A binder for this site on a putative bacterial pterin-4-alpha-carbinolamine dehydratase faced a mixed chemical problem. The surface was largely helical, with leucine, isoleucine, phenylalanine and alanine lying among glutamates, glutamines and a lysine. Covering the nonpolar groups meant also accommodating polar neighbours, which are costly to strip of water unless they find new partners.

Target sequence: MPALDPAEAGELALQVPLWTLAEGGKRIRREFTFRNFADALSFVNRVGELAEAEDHHPEIRFGWGHAEIELWTHKIGGLHENDFILAAKIDQL

Starting binder, a 114-residue nanobody: QVQLVESGGGLVQVGGSLRLSCVVSGSISRLGLMGWYRQAPGKRREMVADILSFGYARYAGSVKGRFTISRDNAKKTSYLQMNNVKPEDTGVYYCRLFSRGDYWGQGTQVTVSS

All structures and binding effects described here were computational predictions, and none was measured experimentally. Residues were numbered sequentially along each chain, without an antibody numbering scheme. A script chose the edits, applying each round to the current lead, initially the starting nanobody.

## Round 1: G32->P and R58->K

The binder received G32->P in CDR1 and R58->K in CDR2. Neither original residue had assignable contacts, because the starting nanobody could not be placed reliably on the target. Predicted affinity decreased, and the placement remained uncertain. Proline restricts the backbone and lysine offers fewer hydrogen bonds than arginine, but no contacts were available to explain the result.

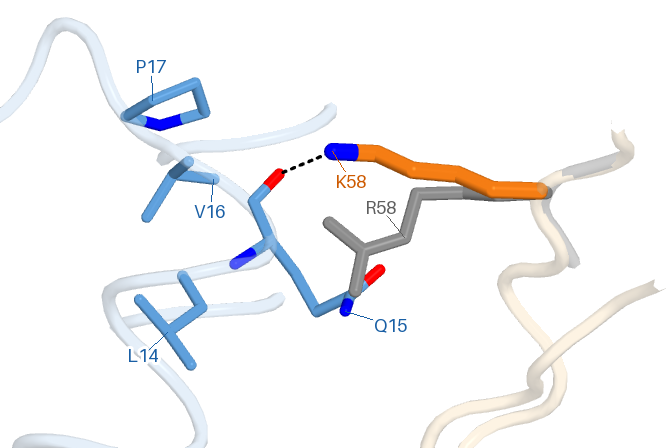
R58->K near target L14, Q15, V16 and P17, with the old binder laid onto the new pose; close-ups show the old side chain gray, the new one orange and target residues blue. Each close-up shows one of several predicted models, with close polar atoms joined by dashes; the text goes by what most predictions agree on, which may be fewer bonds.

## Round 2: R30->L and F98->Y

R30->L in CDR1 was paired with F98->Y in CDR3, again at positions without known contacts. The variant was predicted to bind better and became the current lead. A defined pose emerged, with binder L30 against target E11 and binder Y98 against target L14. Leucine may have suited the hydrocarbon stem of the glutamate, although the credit could not be divided between the edits.

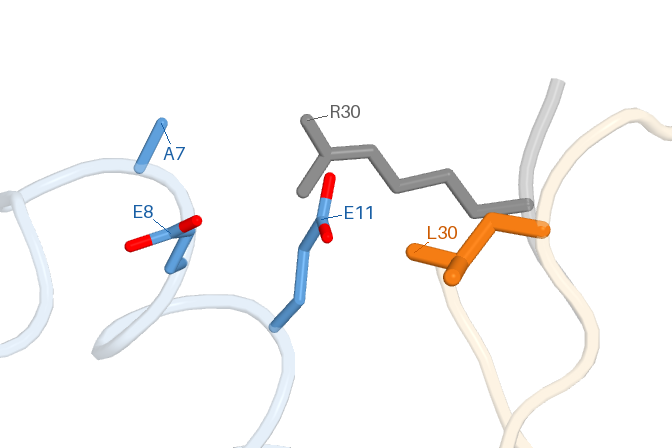
R30->L beside target A7, E8 and E11.

## Round 3: S99->R

S99->R replaced a small CDR3 residue that only grazed target L14. The edit was expected to hurt binding, and the model no longer settled on a pose. A long, charged side chain was probably hard to accommodate beside the leucine.

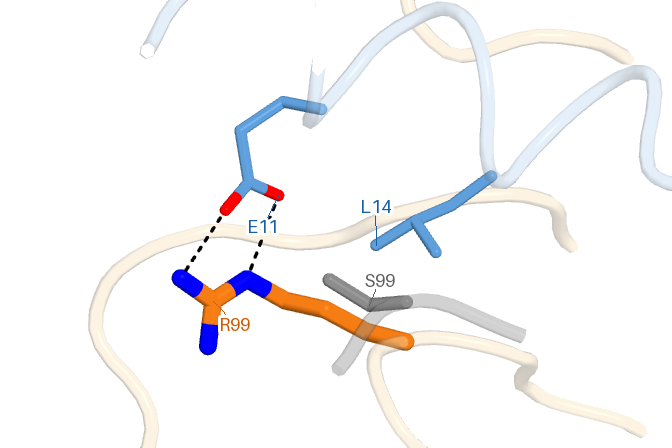
S99->R with target E11 and L14.

## Round 4: Y98->W

Y98->W enlarged the CDR3 ring that rested on target L14. This variant was a poorer predicted binder, with no dependable placement. The indole may have been too broad for the space that tyrosine occupied.

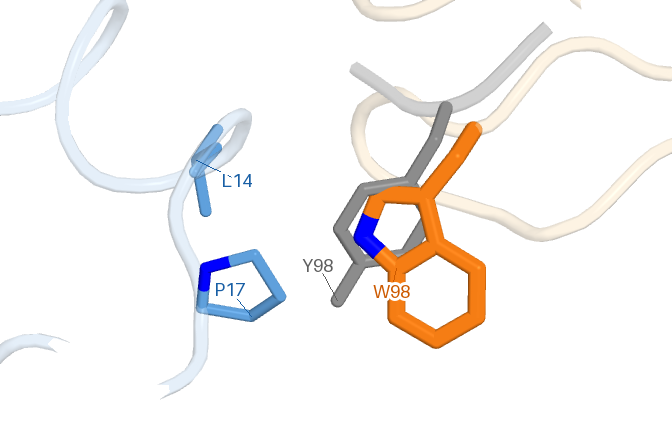
Y98->W near target L14 and P17.

## Round 5: S99->I and R100->W

Two CDR3 neighbours changed through S99->I and R100->W. The serine had lightly brushed target L14, while the arginine had formed a salt bridge with target E11. Predicted affinity decreased sharply, and the pose became uncertain. Tryptophan could not replace the charge pairing, a plausible cause, though added bulk at position 99 may also have contributed.

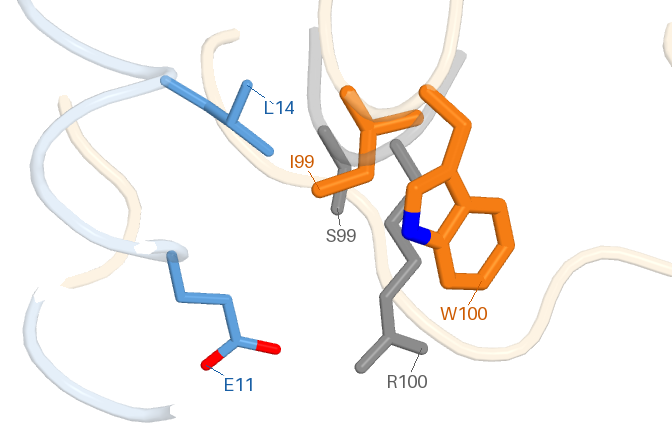
S99->I and R100->W alongside target E11 and L14.

## Round 6: L33->I

L33->I moved the branch point of a CDR1 side chain lying against target Q15. The edit was predicted to stabilize the complex and was carried forward. I33 still met Q15, while binder R58 lost a contact with target A88. These contacts did not explain the gain; branching nearer the backbone may have steadied the loop.

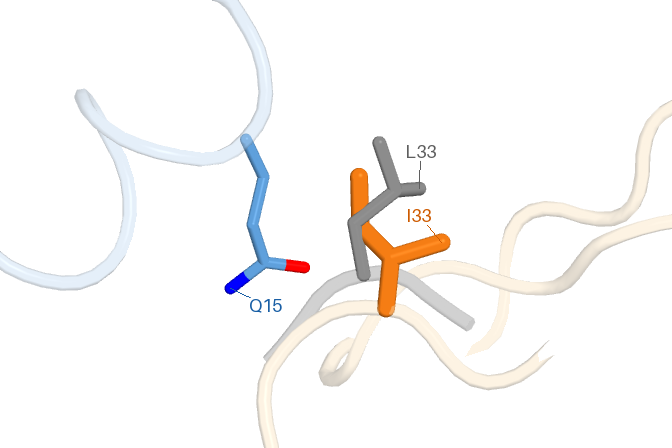
L33->I next to target Q15.

## Round 7: S53->A and A57->T

S53->A and A57->T both fell in CDR2. The serine had made two hydrogen bonds to target Q15, one involving backbone, whereas the alanine had no persistent target contact. The pair was predicted to bind much worse, leaving no trustworthy pose. Removal of the serine hydroxyl was the likelier cause, but the threonine's effect was not separated from it.

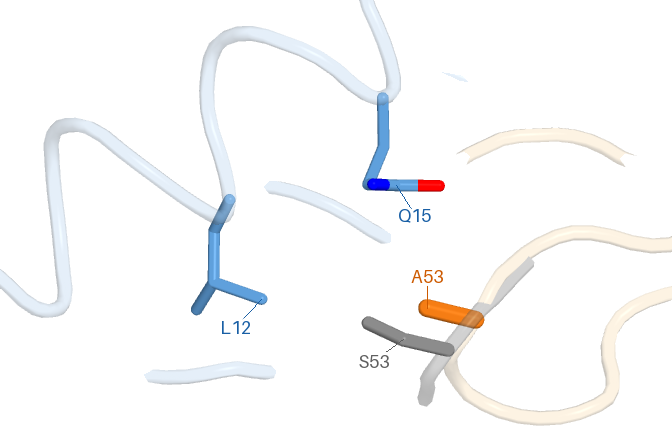
S53->A with target L12 and Q15.

## Round 8: Y56->H

Y56->H altered the CDR2 ring that lay across target A88 and K89. It was predicted to destabilize the complex substantially, and the nanobody could no longer be positioned with confidence. The polar imidazole was probably a poor partner for an alanine methyl group and the hydrocarbon portion of a lysine.

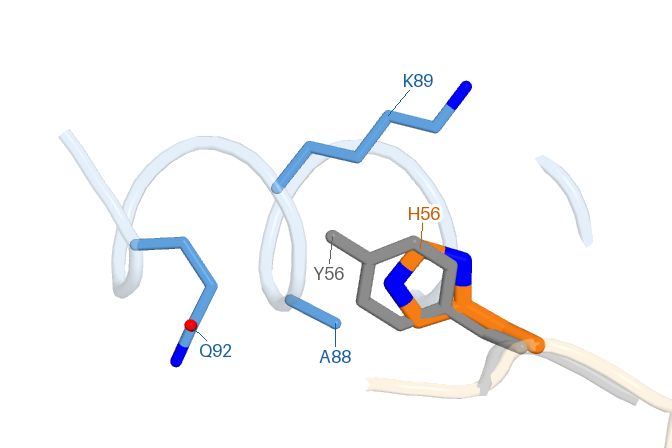
Y56->H near target A88, K89 and Q92, with the variant laid onto the earlier design's pose.

## Round 9: L30->Y and I33->R

In CDR1, L30->Y and I33->R replaced the aliphatic residues touching target E11 and Q15, respectively. The result was a far poorer predicted binder with an unresolved pose. Both replacements were larger and more polar, and either could have disturbed the fit against this helix.

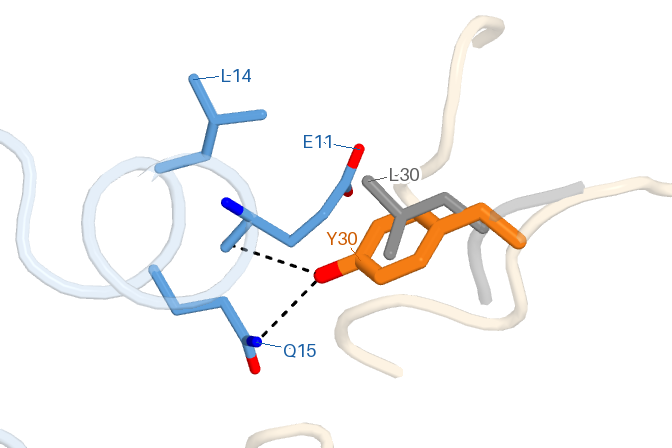
L30->Y beside target E11, L14 and Q15.

## Round 10: R58->N

R58->N shortened and neutralized the CDR2 residue leaning on target Q92. Predicted affinity decreased markedly, and no reliable pose remained. Asparagine may have lacked the reach, or the broad guanidinium surface, needed to cover the glutamine.

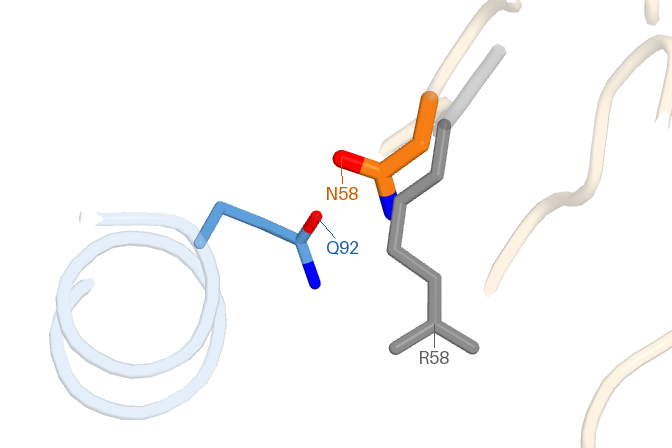
R58->N with target Q92.

## Round 11: L30->V

L30->V removed one carbon from the CDR1 side chain resting on target E11. Predicted affinity was essentially unchanged, so the current lead kept leucine. Valine maintained the E11 contact, suggesting that a modest aliphatic group sufficed there.

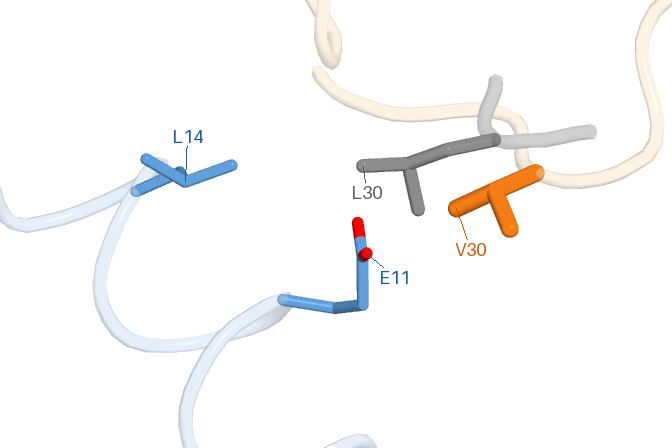
L30->V near target E11 and L14.

## Round 12: F54->Y and R58->M

F54->Y and R58->M were combined in CDR2. The phenylalanine had nestled against target L12, F84 and I85, and the arginine against target Q92. Together the edits were expected to hurt binding severely, and the placement became doubtful. Tyrosine may have pushed a hydroxyl into a nonpolar patch, while methionine gave up the guanidinium group; either could have accounted for the loss.

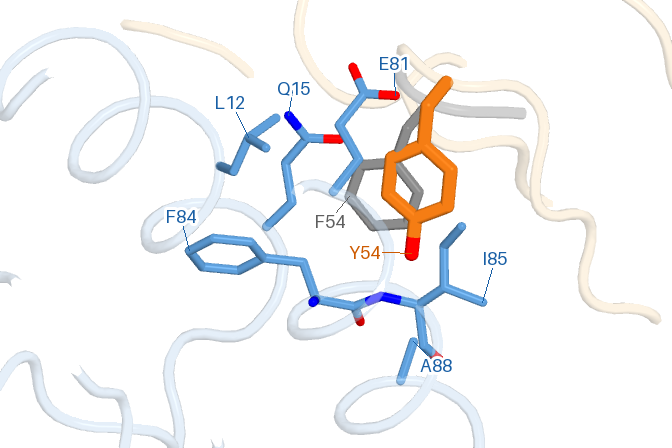
F54->Y among target L12, Q15, E81, F84, I85 and A88, with the variant laid onto the earlier design's pose.

## Round 13: L30->R and S53->A

L30->R restored the starting residue where leucine had touched target E11, and S53->A again removed the hydroxyl from the binder residue hydrogen-bonded to target Q15. This variant was predicted to bind far worse and had no well-defined pose. A second large loss involving S53->A strengthened the suspicion against it, although the arginine also undid part of round 2.

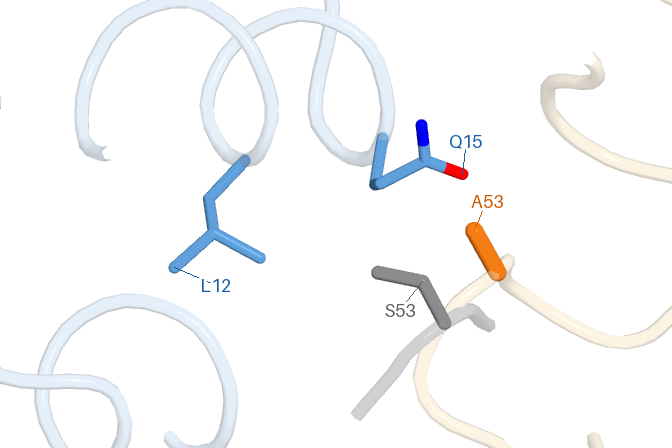
S53->A beside target L12 and Q15.

## Round 14: F54->L

F54->L exchanged the CDR2 ring contacting target L12, F84 and I85 for a branched aliphatic group. Predicted binding stayed about the same, and phenylalanine was retained. Leucine kept L12 and I85 but touched E81 in place of F84. Elsewhere, binder Y56 gained a hydrogen bond to target Q92, and binder L52 lost contact with target Q15. Nonpolar character apparently mattered more here than aromaticity.

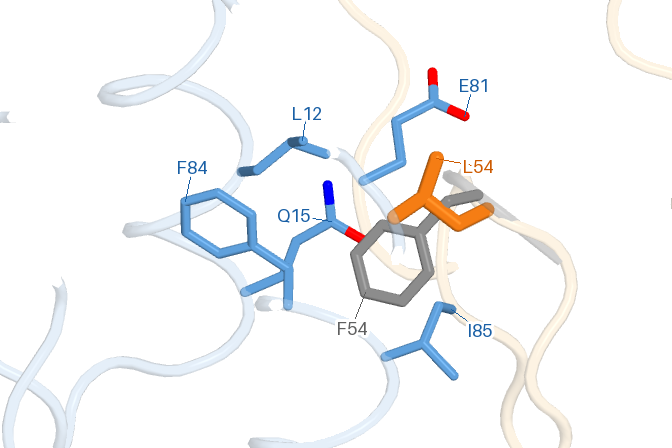
F54->L among target L12, Q15, E81, F84 and I85.

## Round 15: Y56->W

Y56->W placed a larger ring at the CDR2 position covering target A88 and K89. Predicted affinity decreased steeply, and the model gave no credible placement. Since a helix face offers little depth, the rigid indole may have crowded it.

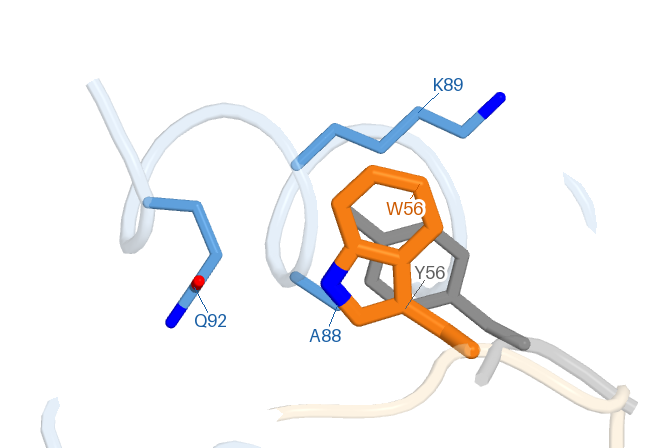
Y56->W with target A88, K89 and Q92.

## Round 16: Y56->V

Y56->V put a small, branched side chain in place of the same tyrosine over target A88 and K89. Predicted affinity increased greatly, and the variant became the current lead. V56 kept both contacts and added target I85. Binder F54 now also touched target Q15 and A88, and binder A57 gained a backbone hydrogen bond to target Q92. A compact nonpolar residue probably let CDR2 settle closer to the helix than any of the three rings had allowed.

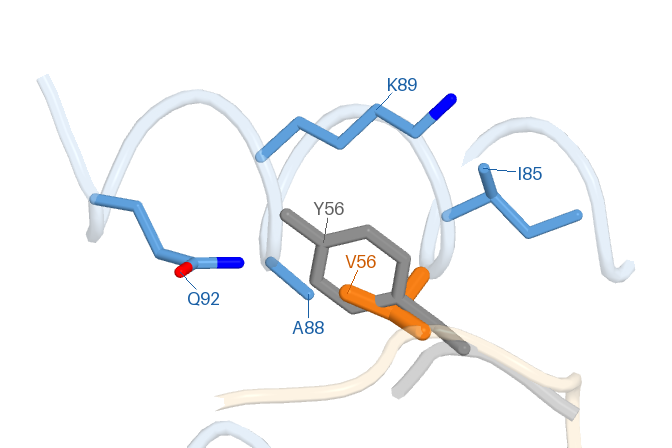
Y56->V against target I85, A88, K89 and Q92.

## Round 17: S53->R

S53->R replaced the CDR2 serine that held target Q15 through two hydrogen bonds. The edit was predicted to destabilize the complex strongly, and the pose was no longer secure. Arginine can donate hydrogen bonds, but probably not at serine's short range. Together with the two alanine variants, this suggested a need for a side chain both small and polar.

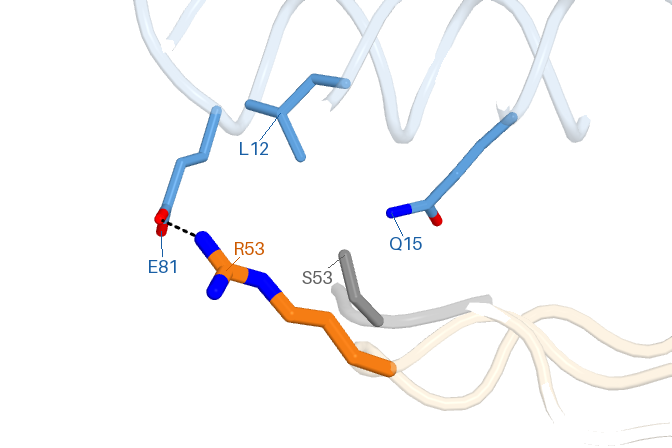
S53->R near target L12, Q15 and E81.

## Round 18: F54->L and R100->G

F54->L in CDR2 was combined with R100->G in CDR3. The phenylalanine had by then contacted target L12, Q15, E81, F84, I85 and A88, and the arginine still formed its salt bridge with target E11. The variant was a much poorer predicted binder. Leucine reached only L12, E81 and I85, glycine made no lasting contact, and binder L30 also lost E11. Because F54->L had been neutral in round 14, the missing salt bridge was the likelier cause, though the ring may have grown more important after Y56->V.

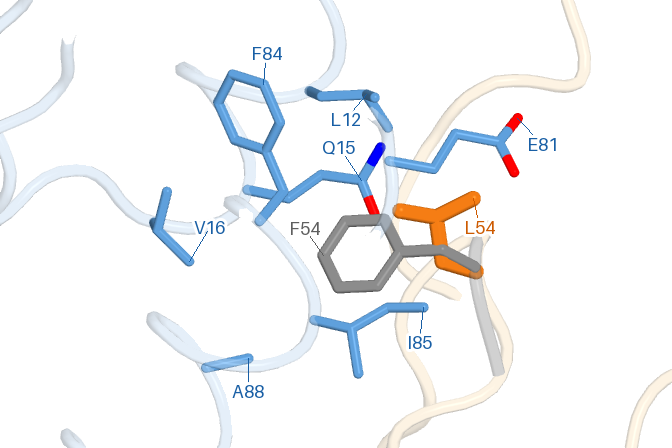
F54->L among target L12, Q15, V16, E81, F84, I85 and A88.

## What the predictions favored

The best design came from round 16 and carried R30->L, L33->I, Y56->V and F98->Y. It was predicted to bind far better than the starting nanobody, with a confidently modelled interface.

Final sequence: QVQLVESGGGLVQVGGSLRLSCVVSGSISLLGIMGWYRQAPGKRREMVADILSFGVARYAGSVKGRFTISRDNAKKTSYLQMNNVKPEDTGVYYCRLYSRGDYWGQGTQVTVSS

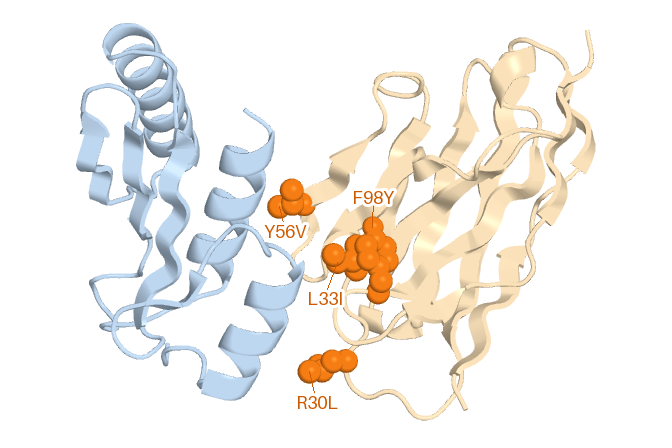
The whole final complex, with the target pale blue, the binder pale orange and side chains that differ from the start as orange spheres.

CDR2 carried most of this interface. The predictions favored a nonpolar residue at binder position 54, on the patch around target L12, F84 and I85, and compact valine at 56, against target I85, A88 and K89. Target Q15 was best served by hydrogen bonds from binder S53, flanked by I33 and L52. Target Q92 received a backbone hydrogen bond from binder A57 and contact from R58.

At target E11, the preferred arrangement combined a salt bridge from binder R100 with leucine or valine at 30, although position 100 was never edited alone. Serine at binder position 99 suited target L14. Tyrosine was favored over tryptophan at 98, even though it was not among the final contacts.

The predictions argued against rings at binder position 56, arginine at 53 or 99, tryptophan at 98 and asparagine at 58. With less certainty, because the evidence came from paired edits, they also disfavored removing the S53 hydroxyl or the R100 charge. Overall, they favored closely fitting nonpolar side chains on the helices, with polar partners preserved for target E11, Q15 and Q92.